Side-chain changes in a minibinder directed at a DUF695 domain

The binder covers a patch of strands and adjoining loops on a DUF695 domain-containing protein from Bacteroidota. Much of this surface is aliphatic or aromatic, with charged side chains interspersed. The binder, 74 residues long, meets it with helix 1, the following loop and helix 3.

Target sequence: MTDDRYTYLKVPEEHYYEFYSEGPKGVIKKVVRYSLVEELPYKIYNLGFGDWDDKYQDVDDLVNSNNDDRQKVLGTVADTVIDFLNNHPHAAVFAKGSTAARTRLYQMNILAYWKEITEASYLVQGYLNEDWQPFEKGINFEAFIIRKKF

Starting binder sequence: MTKEEVFEELSIIFLEYGLSLPQKGNDEKFMKEVSELKKEAISKGASEKDFDEIFEKLLEATKHLSKRLFNKDN

This is the structural model for those sequences.
Amino acid sequence: MTDDRYTYLKVPEEHYYEFYSEGPKGVIKKVVRYSLVEELPYKIYNLGFGDWDDKYQDVDDLVNSNNDDRQKVLGTVADTVIDFLNNHPHAAVFAKGSTAARTRLYQMNILAYWKEITEASYLVQGYLNEDWQPFEKGINFEAFIIRKKF
Amino acid sequence: MTKEEVFEELSIIFLEYGLSLPQKGNDEKFMKEVSELKKEAISKGASEKDFDEIFEKLLEATKHLSKRLFNKDN
């Protein structure tokens, strides 16, 4: 019995997901946005994740406040990736953190959900040494591509 | 097959093999799937010239994709 994810709100026309982290720092709006960055050879969307910045009305991917709920937040982000790819099965998601530490958070999330990823027919590749290779435990990658397998 | 259908089917093959193809591009399985799609497309009325042009466009796009993904917005 796990309740390790937040419920998110989806705005399908915007490729946009939001949820509210709750913890010692109060309520913090988190946003996941998928932005089209390439159309060839297939559509690739950038995963943008971070705190909502009310001043600029945009996600600030340099700020990702930790509200003592890291696992729950990362699980919620993983849920949005799965939802996005199920609705865009011929596209891929590109994930690179704004810092190396944030890229490690994506890597930890992939590891935590590895069984579900492989059983649900998703493929993860990591970028290292100017090349893409299959994701492997124990290797620190610089970025990730996630897509459905056919 | 229309040009749009050729494009869509080719894009799926490129997606199946990921970003490392066709830079590592001697993958016998990849080229077999492309060849089989080409035969099917021609049998359904597609132009061989149109197929080859679309394939080359996708191939060229793939060659520099990683550089484009990491450029400027990160």

All structures are computed, and each effect comes from comparing modelled interfaces rather than from measurement. Every change is to the binder, and each variant is made from, and compared with, the working design, meaning the best one up to that point.

1. I12Q and L58E replace two aliphatic residues: I12 in helix 1 rests against target H90, and L58 in helix 3 against target P41. In predicted binding, the variant is impaired. Q12 hydrogen-bonds to H90 and adds contact with target F150, while E58 still meets P41. A carboxylate beside a nonpolar proline ring may cost more than the new bond returns, but the two effects cannot be separated.

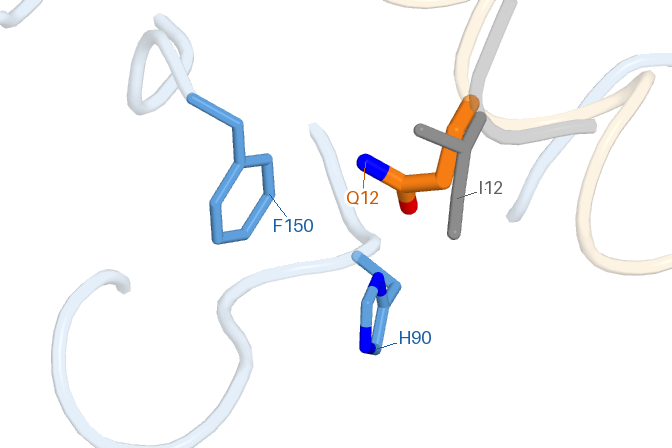
I12Q beside target H90 and F150, with the old side chain gray, the new one orange and target residues blue. Each close-up shows one of several predicted models, with close polar atoms joined by dashes; a bond that most other predictions lack is treated as absent in the text.

2. T62N exchanges a helix 3 threonine that only grazes target P41 for asparagine. Predicted binding deteriorates sharply relative to the working design. The variant has no reliable placement on the target, and so marginal an original contact does not explain the size of the loss.

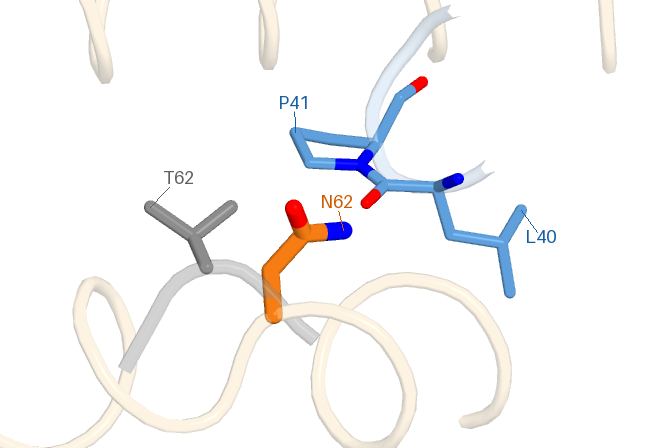
T62N, overlaid on the earlier design's pose, with target L40 and P41.

3. S66P puts proline in helix 3, where serine hydrogen-bonds to target W132. Owing to this change, the modelled complex weakens. P66 lies against W132 and bonds to it through the backbone, and binder S20 and F70 gain contacts. However, binder R68 loses its packing against target E38 and its bond to the target L40 backbone, and F70 leaves target F94. Proline lacks a backbone NH and may distort the end of the helix.

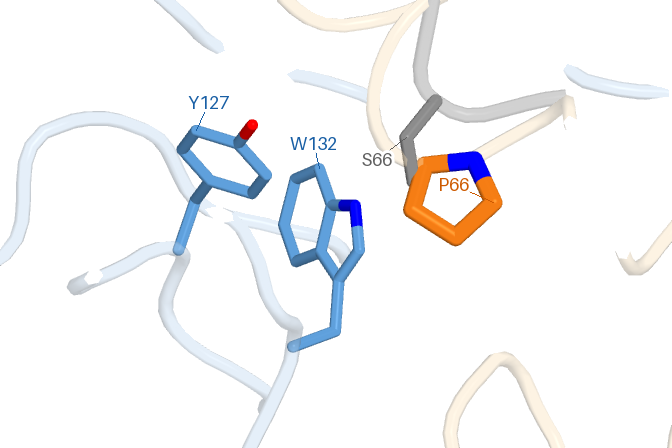
S66P with target Y127 and W132.

4. F14W enlarges a helix 1 ring lying on target P41 and Y42, while F70A truncates a helix 3 ring that touches target F94, K96, Y127, W132 and A143. All told, the variant is predicted to bind more weakly. W14 keeps the same partners, but A70 retains only Y127 and forms a backbone hydrogen bond to K96. Binder R68 again loses its E38 packing and L40 bond. The vacated space at position 70 is a plausible cause, although W14 may contribute.

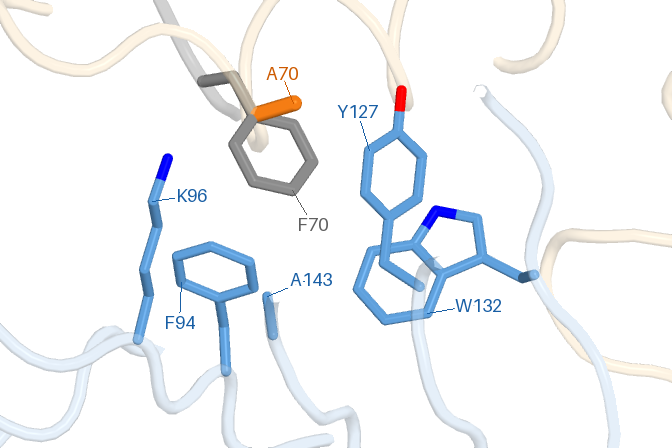
F70A with target F94, K96, Y127, W132 and A143.

5. T62F and R68Y place two aromatic rings on helix 3. T62 skims target P41, whereas R68 lies along target E38, forms a salt bridge with it and hydrogen-bonds to the target L40 backbone. This variant is expected to bind much worse, and no dependable pose emerges. Tyrosine cannot supply the salt bridge and phenylalanine may crowd P41, so either could be responsible.

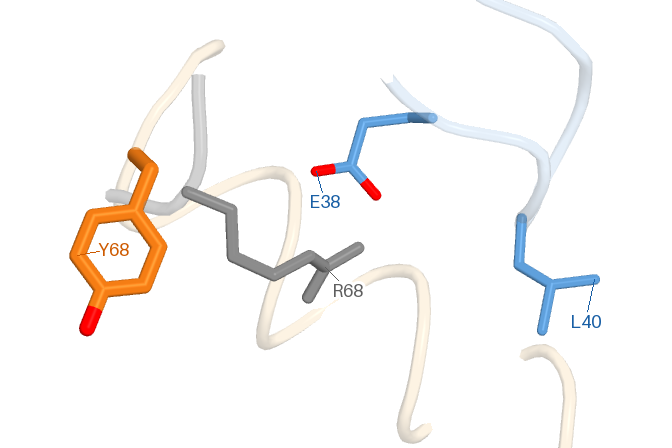
R68Y, overlaid on the earlier design's pose, with target E38 and L40.

6. L15I alters the branching of a helix 1 leucine that nestles among target Y42, H90, R147 and F150 and bonds to R147 through its backbone. Modelled binding is impaired. I15 keeps Y42 and R147 and picks up target A91, but loses H90 and F150. The site appears to select for shape as well as hydrophobicity, and branching nearer the backbone seems to fill it less well.

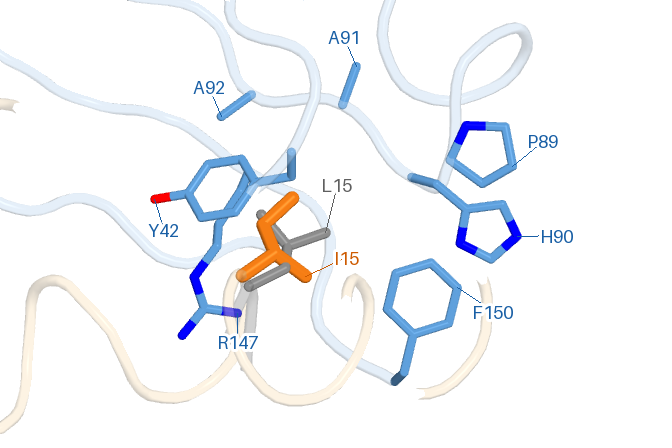
L15I among target Y42, H90, A91, R147 and F150.

7. S11N lengthens a helix 1 serine that hydrogen-bonds to the backbone of target P41. Computed binding falls below that of the working design. N11 makes the same bond, but binder F70, on the other helix, loses contact with target W132. The larger amide may shift the binder's seating, though the contacts offer no firm explanation.

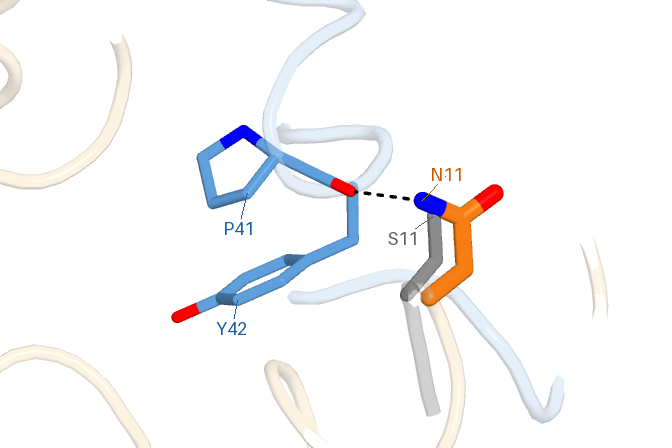
S11N with target P41 and Y42.

8. L19Y and S66I both add bulk near target W132. L19, in the loop after helix 1, packs against W132 and target I145, and S66 hydrogen-bonds to W132. With these changes, the predicted complex weakens greatly and cannot be positioned with confidence. Crowding around the tryptophan and loss of the serine hydroxyl are both possible causes.

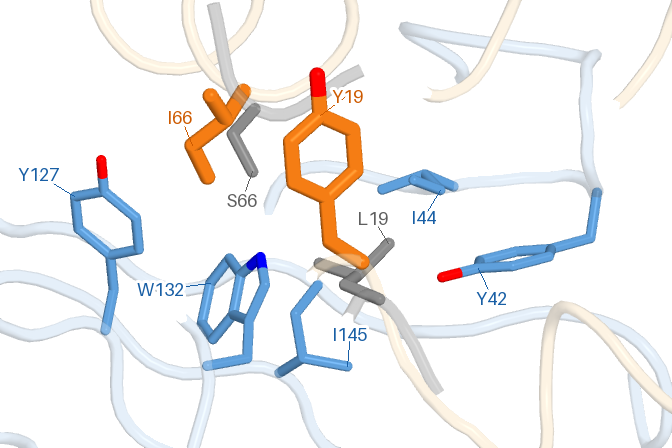
L19Y and S66I with target Y42, I44, Y127, W132 and I145.

9. F7M and F14H replace two helix 1 phenylalanines, the first touching target L40 and the second target P41 and Y42. Overall, the variant is predicted to bind about as well as the working design, which is retained. H14 keeps both partners, and although M7 only brushes L40, binder L58 now reaches it. A flat ring may suffice at position 14, and L58 may compensate for the thinner contact at position 7.

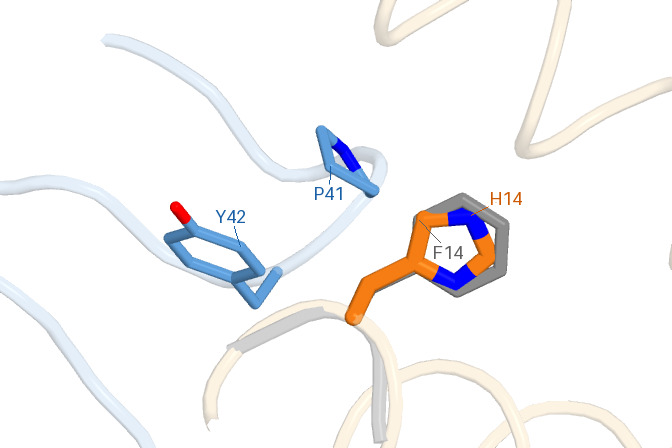
F14H with target P41 and Y42.

10. L15D and L19F replace the leucine set among target Y42, H90, R147 and F150 and the loop leucine on target W132 and I145. The variant is expected to bind far worse, and its placement is uncertain. Despite the nearby R147, aspartate would put a charge in a largely nonpolar site, and phenylalanine may be too large for position 19. Neither change is tested alone.

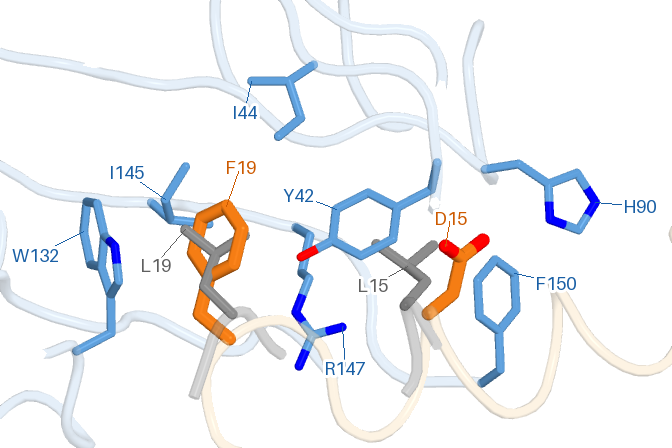
L15D and L19F with target Y42, H90, W132, I145, R147 and F150.

11. F70M substitutes a flexible chain for the helix 3 ring that contacts target F94, K96, Y127, W132 and A143. Predicted binding is improved, and the variant becomes the working design. M70 keeps all of these partners except W132. Methionine probably adapts to the site more easily than a rigid ring, while supplying the nonpolar bulk that alanine lacks.

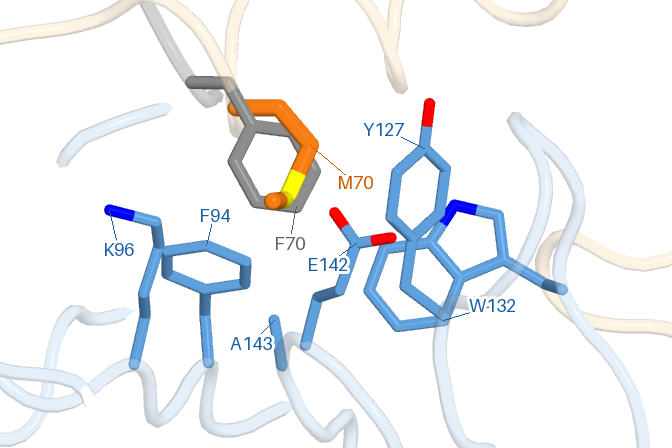
F70M with target F94, K96, Y127, W132 and A143.

12. T62N is made again, now alongside M70, at the threonine that scarcely reaches target P41. Modelled binding improves over the working design, and the change is carried forward. N62 packs against P41, binder L65 also reaches P41, and binder L19 gains target Q125. Closer seating may account for the gain. Only position 70 distinguishes this variant from variant 2, so the effect seems to depend on context, in a way the contacts do not explain.

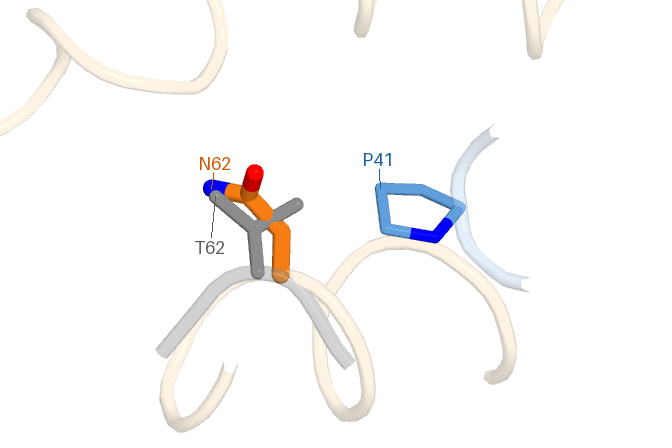
T62N with target P41.

13. L69F enlarges a helix 3 leucine that lies against target I44 and F94. As a result, the computed complex weakens severely, leaving no trustworthy pose. The space against these strand residues probably accommodates leucine but not a broader, rigid ring.

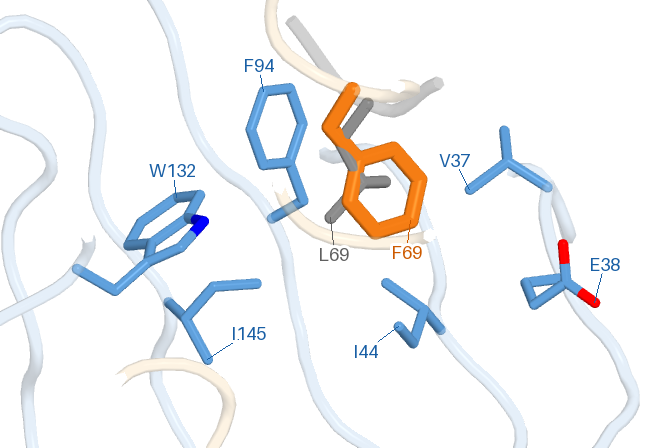
L69F with target V37, E38, I44, F94, W132 and I145.

14. L58V shortens a helix 3 leucine that, in the working design, spans target L40 and P41. On balance, the variant is predicted to bind more weakly. V58 reaches only P41, and binder S11 trades its hydrogen bond to the P41 backbone for contact with target Y42. Valine's shorter reach probably loosens the fit around this target loop.

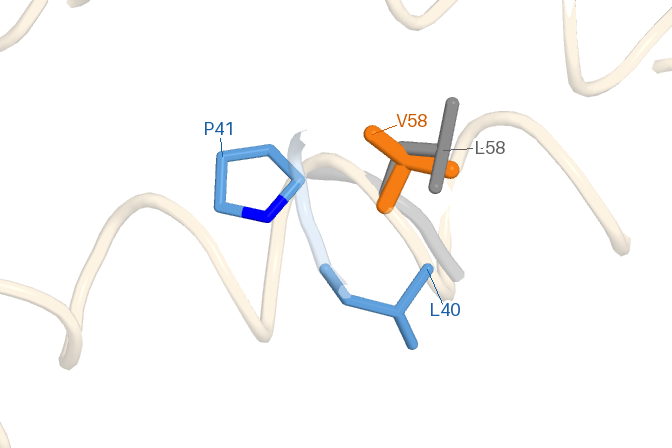
L58V with target L40 and P41.

15. A61N and S66F enlarge two small helix 3 residues: A61 sits against target L40, and S66 hydrogen-bonds to target W132. The variant is expected to bind much worse, and the model gives it no settled position. Both sites may have little spare room, and phenylalanine cannot replace the hydroxyl, but the pairing leaves the cause unresolved.

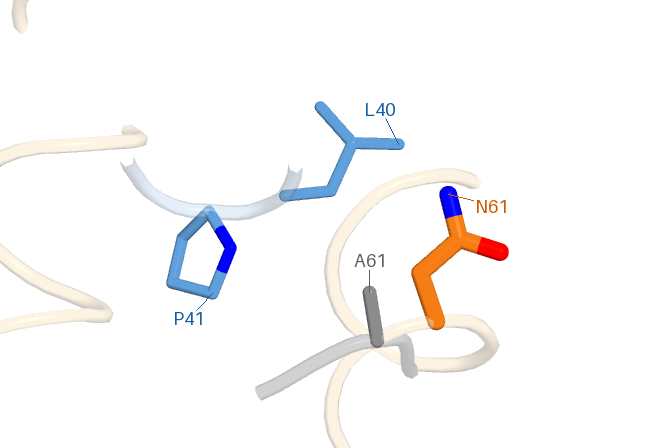
A61N with target L40 and P41.

16. F7L replaces the helix 1 ring on target L40 with a branched aliphatic chain. Predicted binding is heavily impaired, and the binder shifts. L7 has no consistent target contact, and binder S11, I12 and F14 lose their respective links to target P41, H90 and P41. Binder F14, L15 and L19 instead meet target F150, P41 and L40, respectively. The ring may help seat helix 1, but methionine is tolerated in variant 9, on an earlier background, so the lost L40 contact is an incomplete explanation.

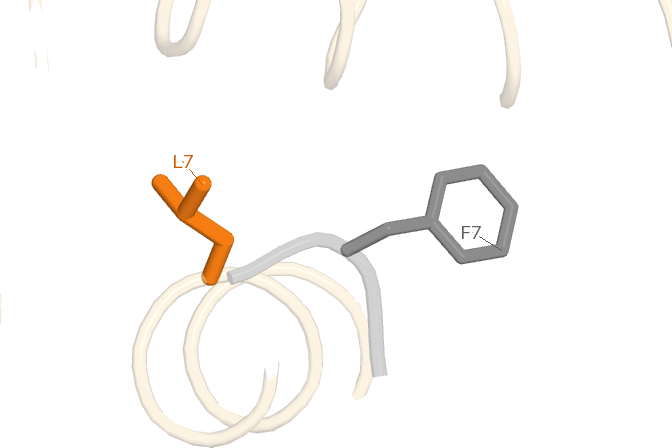
F7L, with the old binder overlaid on the new pose and no target residue near enough to draw.

17. L15A and L65K replace a leucine on each contacting helix. L15 here touches target Y42, H90 and R147, and L65 touches target E38, P41 and I44. Computed binding deteriorates markedly. A15 keeps only Y42 and the backbone bond to R147, while K65 retains leucine's partners and adds a hydrogen bond to Y42. Binder E16 and L69 gain contacts, but R68 loses its bond to the target L40 backbone and binder K72 leaves target V37. A cavity at position 15, a partly buried charge at 65, or both could outweigh the gains.

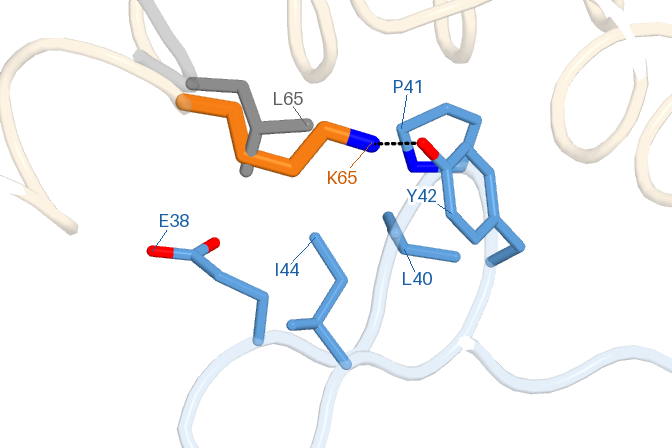
L65K with target E38, L40, P41, Y42 and I44.

18. P22N and N74L alter two loop residues, one after helix 1 and one at the C terminus, neither in consistent contact with the target. Owing to the pair, the modelled complex strengthens, and both changes are kept. N22 hydrogen-bonds to target D131, and L74 packs against target N46 and F94. Each appears to extend the interface with suitable chemistry, an amide beside a carboxylate and a leucine beside an aromatic ring, though their separate contributions are unknown.

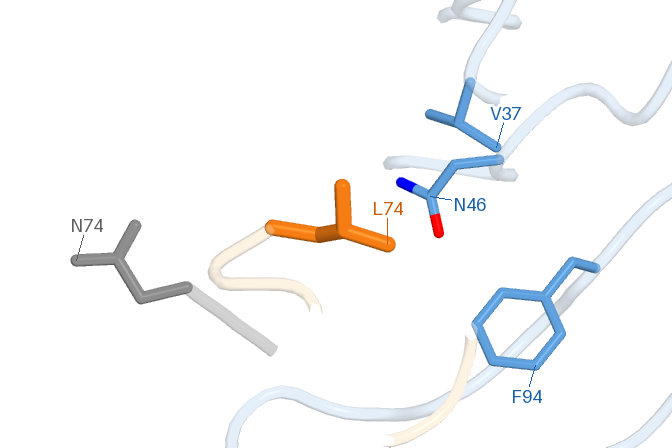
N74L, with the old binder overlaid on the new pose, beside target V37, N46 and F94.

Variant 18 is the best design overall, carrying P22N, T62N, F70M and N74L. Its interface is modelled with confidence, and its predicted binding is far better than that of the starting design.

Final binder sequence: MTKEEVFEELSIIFLEYGLSLNQKGNDEKFMKEVSELKKEAISKGASEKDFDEIFEKLLEANKHLSKRLMNKDL

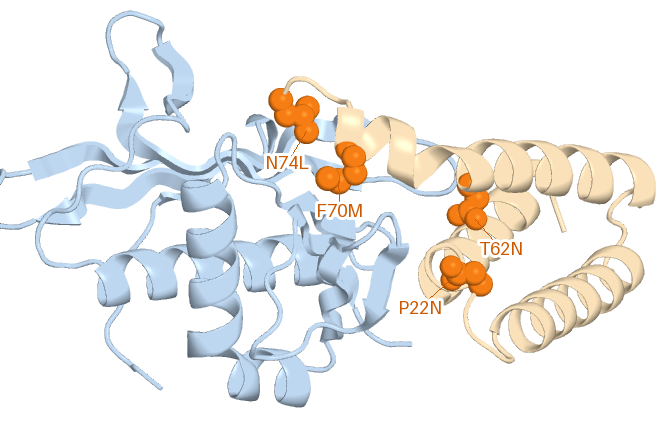
The final complex, with the target pale blue, the binder pale orange and side chains that differ from the start as orange spheres.

The predictions favor closely fitted nonpolar side chains across this surface. Binder position 15 prefers leucine among target Y42, H90, R147 and F150, as do position 58 at target P41 and position 69 at target I44 and F94. Position 70 does best with methionine against target F94, K96, Y127 and A143. Phenylalanine is retained at 7, beside target L40, while position 14 appears to accept histidine. Leucines at 19 and 65 and alanine at 61 also remain, although their replacements are tested only in pairs.

The favored polar contacts use serine at binder positions 11 and 66, bonding to the target P41 backbone and W132, and arginine at 68, pairing with target E38. Asparagine at 62 helps with M70 present but is strongly disfavored with F70. At the margins, binder N22 and L74 together add useful contact with target D131, N46 and F94.

The predictions argue against isoleucine at 15, valine at 58, leucine at 7, asparagine at 11, proline at 66 and phenylalanine at 69. Less directly, the paired variants caution against charges in the nonpolar sites, added bulk around target W132, and trimming binder position 15 or 70 to alanine.